Target, a YdhG-like domain-containing protein from Chitinophagaceae: MENKTKFTTTDEYMATLPIESVLRAREMREIIRKAVPAATEVISYNMPAFKLDKVLVWFAGYKAHVGFYPGGTAIAVFQDDLTAYKTSKGAIQFPLDKPLPVSLINKIVKYRIKEMATPSAVKKVKSQK

Starting design, a 63-residue minibinder: SKEEIMRKIFSGMTIAELAELLNLARQFLYEYADENPELGEILGAIIDEIMSVLMEKEEEENQ

The site ran across target strands carrying M47, W58 and Y69 and loops carrying Y45, N46 and Y62. The binder met it mainly with its second and third helices. Binder M51 lay against target M47, W58 and Y69, while binder D48 hydrogen-bonded to target Y69 and Q93. All structures and outcomes described here were computed by prediction, and none was measured. Each variant was built on and compared with the reference, the best design up to that point.

I47Y scored far below the reference. In the binder's third helix, I47 had rested on target Y62. The tyrosine reached target M47 and Y69 as well, but binder R26 lost its contact with M47. The larger ring may have crowded its neighbours, so touching more of the target brought no benefit.

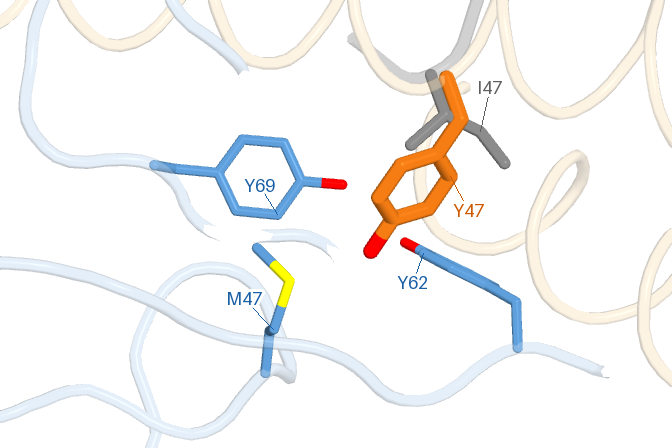
Binder I47Y beside target M47, Y62 and Y69, with the old side chain gray, the new one orange and target residues blue. Dashes in these pictures mark polar contacts in a single prediction; the description keeps to bonds found in a majority of the models.

D48H/E58V gave a large predicted loss, and the binder could not be placed reliably on the target. The substitutions removed two hydrogen-bonding carboxylates from the third helix: D48 had bonded to target Y69 and Q93, and E58 to target Y45. Either removal, or both, could have been responsible.

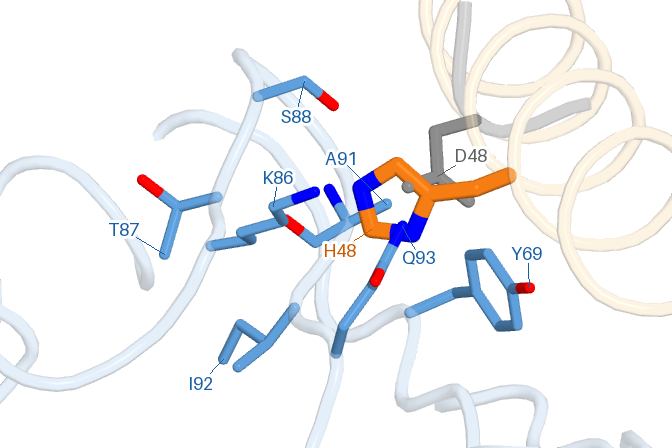
Binder D48H, with target Y69, S88, A91 and Q93.

With L54A, predicted binding was reduced. The leucine had leaned on target Y45, and the alanine touched both Y45 and W58. Binder L18 and A19 gained contact with Y45, but binder D48 lost both hydrogen bonds and I47 left target Y62. In this background, the smaller side chain seemed to let the helices settle differently, at the expense of polar contacts farther along.

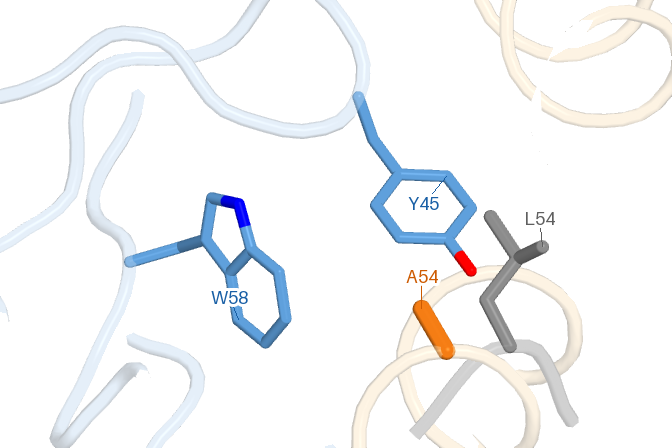
Binder L54A, with target Y45 and W58.

D48S/E49K was inferior by the score. Serine only grazed target S88, A91 and Q93, and was probably too short to reproduce the aspartate's hydrogen bonds. Binder position 49 brushed target S88 with either charge. New hydrogen bonds from binder R26 to target Y62 and from binder S52 to the backbone of target G90 did not make up the difference.

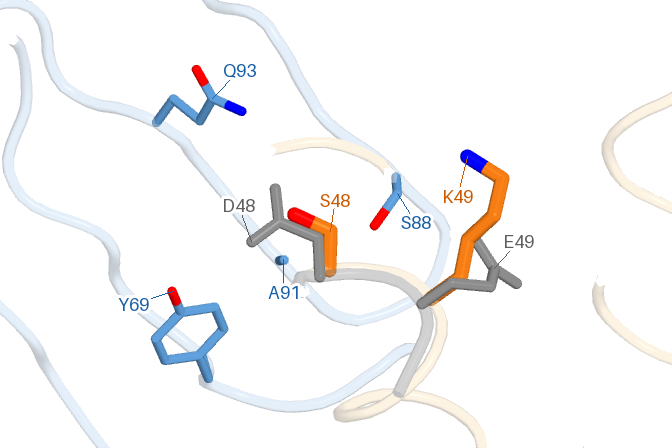
Binder D48S/E49K, with target Y69, S88, A91 and Q93.

The predicted effect of R26L/L54A was strongly negative. From the second helix, R26 had hydrogen-bonded to the backbone of target N46 and lain against M47. Leucine, which has no polar group to offer, kept only a faint contact with N46. Binder A54 made no lasting contact here, so the loss could have come from either position.

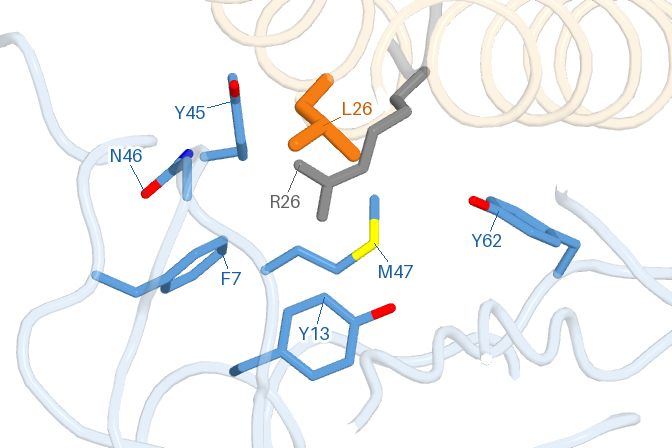
Binder R26L, with target Y45, N46, M47 and Y62.

A19L/L29M/E56D/E59G also scored far below the reference. Binder L19 made firmer contact with target Y45, and M29 stayed on target Y62. However, D56 lost a light contact with target K89, and G59 gave up the salt bridge to target K123. Glycine also tends to destabilize helices, though no single cause could be separated out.

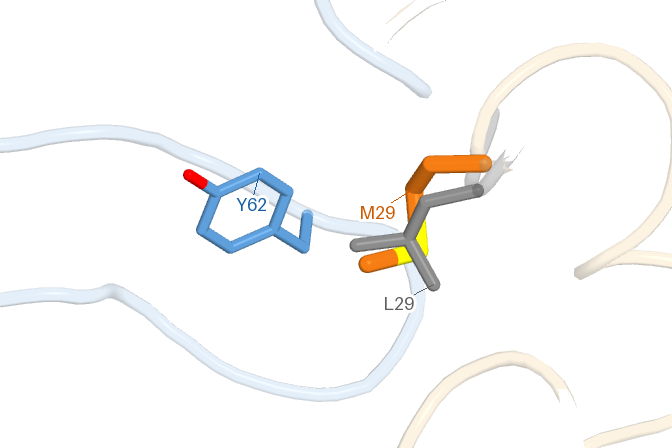
Binder L29M, with target Y62.

N23T/E59W left predicted binding essentially unchanged. Threonine gave up the hydrogen bond to target N46, and tryptophan traded the salt bridge to target K123 for glancing contacts with K54 and E115. Meanwhile, binder R26 gained a bond to the backbone of target Y45. Neither lost interaction appeared indispensable, and the reference was kept.

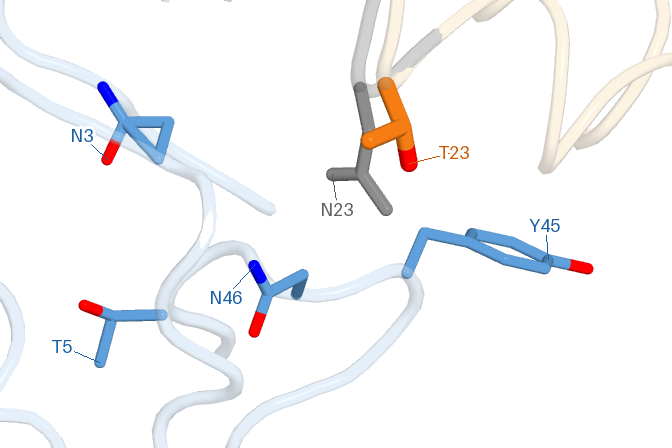
Binder N23T, with target N3, T5, Y45 and N46.

Y30R scored about level with the reference and was not adopted. The tyrosine, in the second helix, had lain against target M1 and P18, whereas arginine only skimmed target T16. Those ring contacts apparently contributed little.

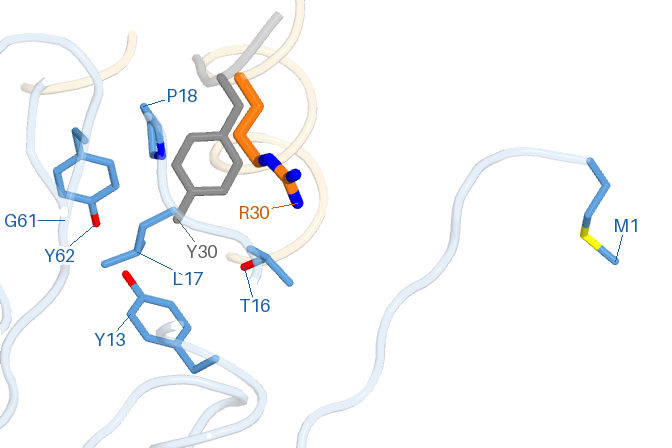
Binder Y30R, with target M1, T16 and P18.

L22N/L29A/A33W/E56W produced a large predicted loss. Binder W33 extended the alanine's contact with target K63 to Y62 and H65, but A29 no longer reached Y62. Binder N22 put a polar group in place of a leucine near target Y45 and M47, and W56 had no stable partner. The added aromatic contact at position 33 did not rescue the combination.

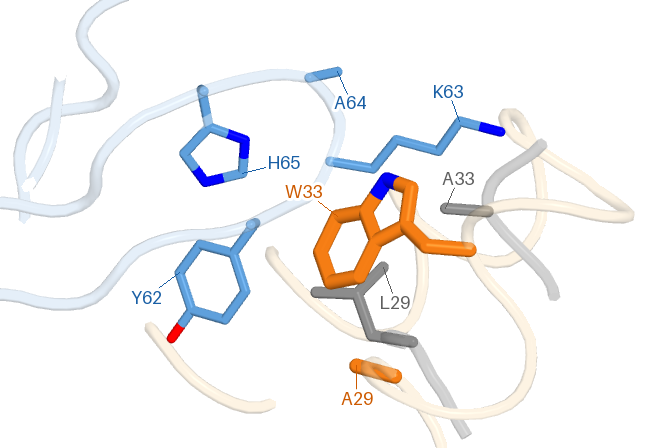
Binder A33W and L29A, with target Y62, K63 and H65.

E56W alone was far inferior by the score. The third-helix glutamate had only brushed target K89, and the tryptophan made no persistent contact. So small a change in contacts did not explain the result, although longer-range attraction to the lysine may have mattered. The substitution could have accounted for much of the preceding loss.

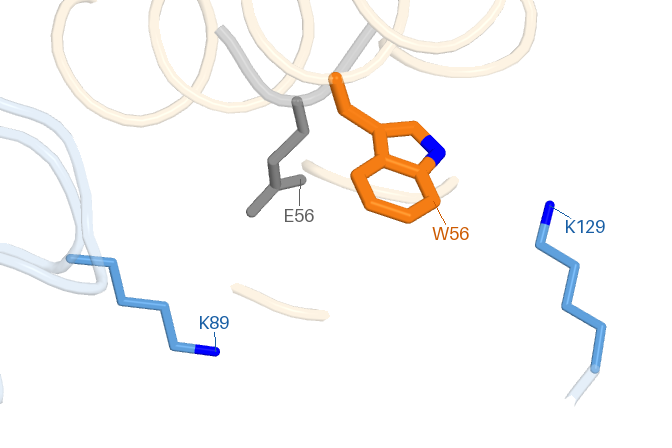
Binder E56W, with target K89 and K129.

For L22M/Y30A/D48Y/E59Y, predicted binding was sharply reduced, and no trustworthy placement emerged. The variant removed binder D48's hydrogen bonds, the Y30 ring and the E59 salt bridge, and altered a marginal contact at position 22. Since positions 30 and 59 had tolerated other changes, the aspartate was the likeliest explanation.

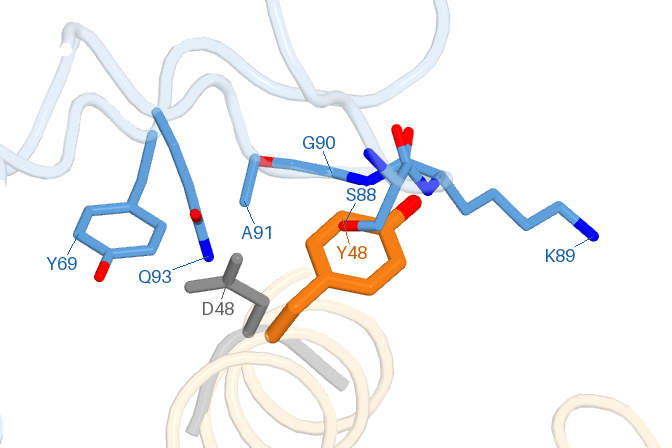
Binder D48Y laid onto the earlier design's pose, with target Y69, S88, A91 and Q93.

G44V gave a large predicted gain and became the reference. The third-helix glycine had scarcely reached target Q93, whereas valine rested against target H65. Binder R26 added a hydrogen bond to the backbone of target Y45, D48 packed against target Y69, and E59 paired with target R112. Binder contacts with target P18 and K86 were lost. A compact hydrophobic side chain probably filled space that glycine had left empty, and may also have steadied the helix.

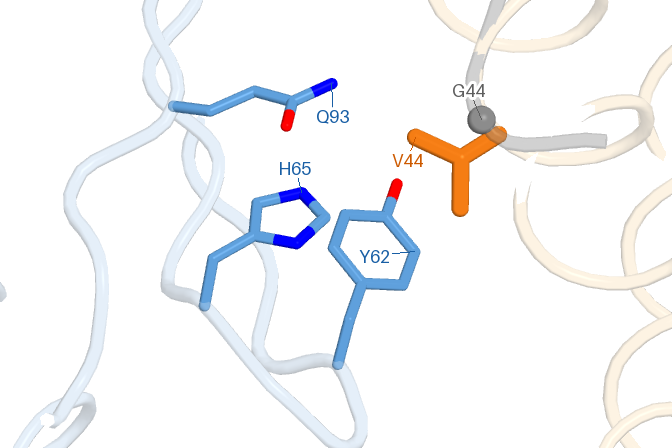
Binder G44V, with target Y62, H65 and Q93.

R26Q/S52Y, added to G44V, scored above the reference and replaced it. Glutamine kept the contact with target M47 and exchanged the arginine's backbone bonds for a hydrogen bond to target Y62. Binder S52 had only skirted target K89 and G90, while the tyrosine lay against both and against G72. Glycines leave the backbone exposed, which plausibly suited a flat ring. The pair shared the gain, which came even though binder D48 lost its bond to target Y69.

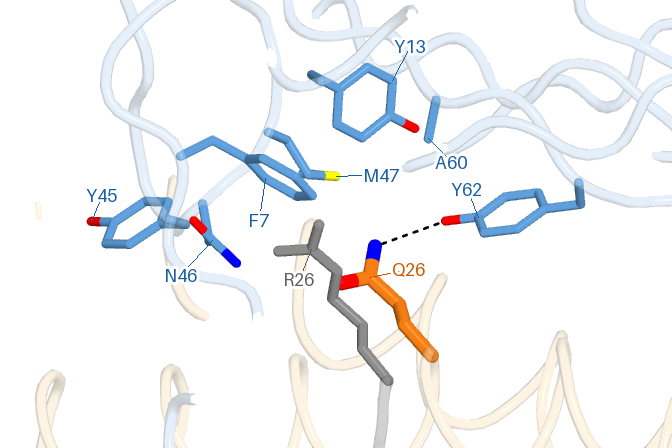
Binder R26Q, with target Y45, N46, M47 and Y62.

I47V/M51F/E61M/N62E had a strongly negative predicted effect. Binder F51 touched the same target residues as the methionine, M47, W58 and Y69, while positions 47 and 61 changed little in their contacts. Binder E62 took over the salt bridge that E59 had by then formed with target K54, and D48 bonded to target Y69 in place of Q93. The contacts offered no clear cause, though a rigid ring may have fitted the centre less well than flexible methionine.

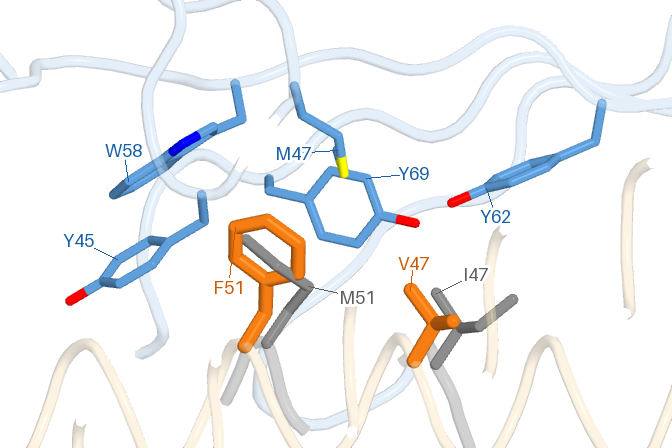
Binder M51F and I47V, with target M47, W58, Y62 and Y69.

Predicted binding fell steeply with I15L/L24W/Y52E/N62D. Binder L15 loosened the contact with target Y45, and W24, like the leucine before it, did not engage the target. Binder E52 still touched target K89 and G90 but no longer G72, and D62 replaced E59 as the partner of target K54. Weaker packing at positions 15 and 52 may have contributed, and moving the salt bridge did not compensate.

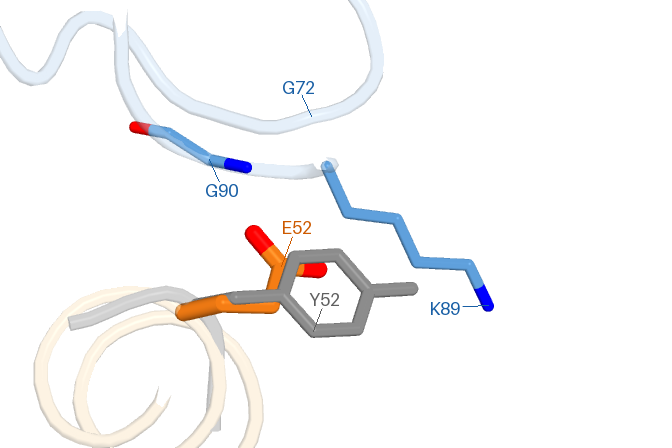
Binder Y52E, with target G72, K89 and G90.

L29Y/Y30R/I50A/L54A was superior by the score and became the reference. Binder Y29 kept the contact with target Y62 and added a hydrogen bond to the backbone of K63. Binder R30 lay against target F7, where the tyrosine had engaged P18, G61 and Y62. Position 50 remained out of contact, and A54 still touched target Y45. The binder shifted, bringing its A19 and L22 onto Y45 and restoring its N23 bond to target N46, while Q26 lost its bond to target Y62. Alone on the starting design, Y30R had been neutral and L54A unfavourable, so their value probably depended on the surrounding substitutions.

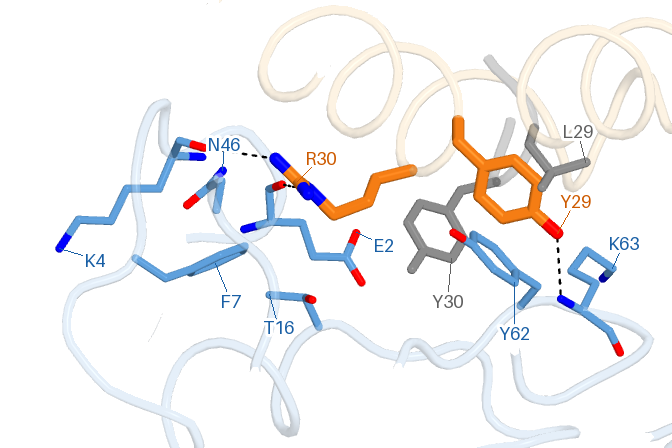
Binder Y30R and L29Y, with target F7, Y62 and K63.

N23Y/Q26H/D48Y/E59D scored far below that reference. Binder Y23 spread over target K4, T5, K6 and N46. Binder H26 bonded to target Y62 instead of the Y45 backbone, and D59 paired with target R112 instead of K54. Binder Y48 made broad contact and bonded to target H65, but the aspartate's bonds to Y69 and Q93 were gone. As in every variant that replaced D48, the score fell, although that position was never changed alone.

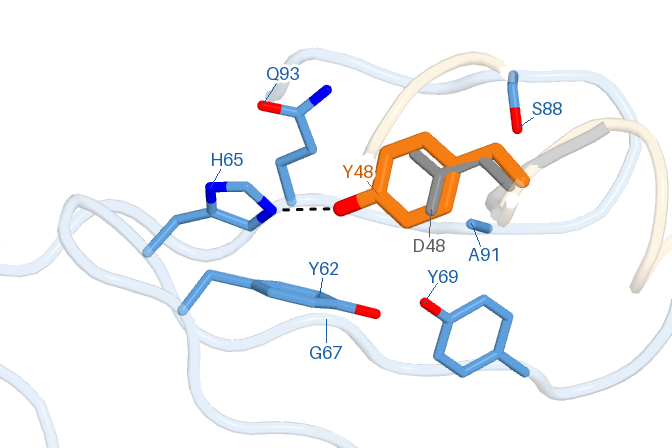
Binder D48Y, with target Y62, H65, Y69 and Q93.

The best design combined R26Q/L29Y/Y30R/G44V/I50A/S52Y/L54A. It scored far above the starting design, and its interface was predicted with confidence.

Final sequence: SKEEIMRKIFSGMTIAELAELLNLAQQFYREYADENPELGEILVAIIDEAMYVAMEKEEEENQ

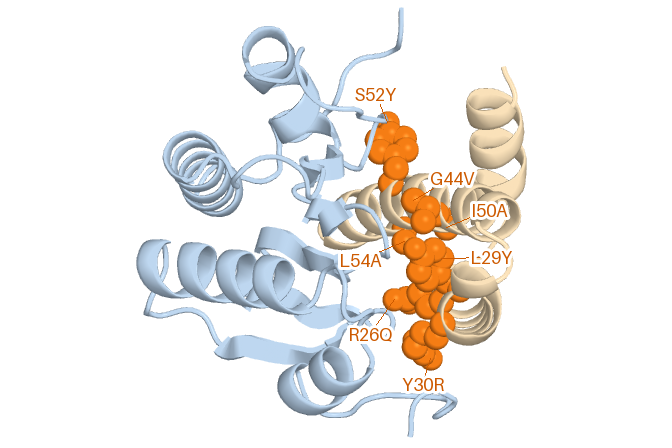
The final complex, with the target pale blue, the binder pale orange and side chains that differ from the start as orange spheres.

For this target, the predictions favoured a hydrophobic centre bordered by well-placed polar groups. Binder M51 and M55 covered the surface around target W58, while I15, A19, L22, A54 and E58 gathered around target Y45. The clearest single gain came from a compact hydrophobic side chain at binder position 44, against target Y62 and H65. Aspartate was preferred at position 48, facing target Y69 and Q93. As parts of combinations, the predictions also favoured tyrosine at position 52 over target G72 and G90, tyrosine at 29 beside target Y62 and K63, and glutamine at 26 near the target Y45 backbone.

The predictions argued against tyrosine at binder position 47, tryptophan in place of E56, and replacing D48. Alanine at position 54 was favoured only alongside other changes, whereas positions 23, 30 and 59 appeared more tolerant. Extra bulk or a new peripheral salt bridge gave no assurance of better predicted binding, particularly when the hydrogen bonds of binder D48 were sacrificed.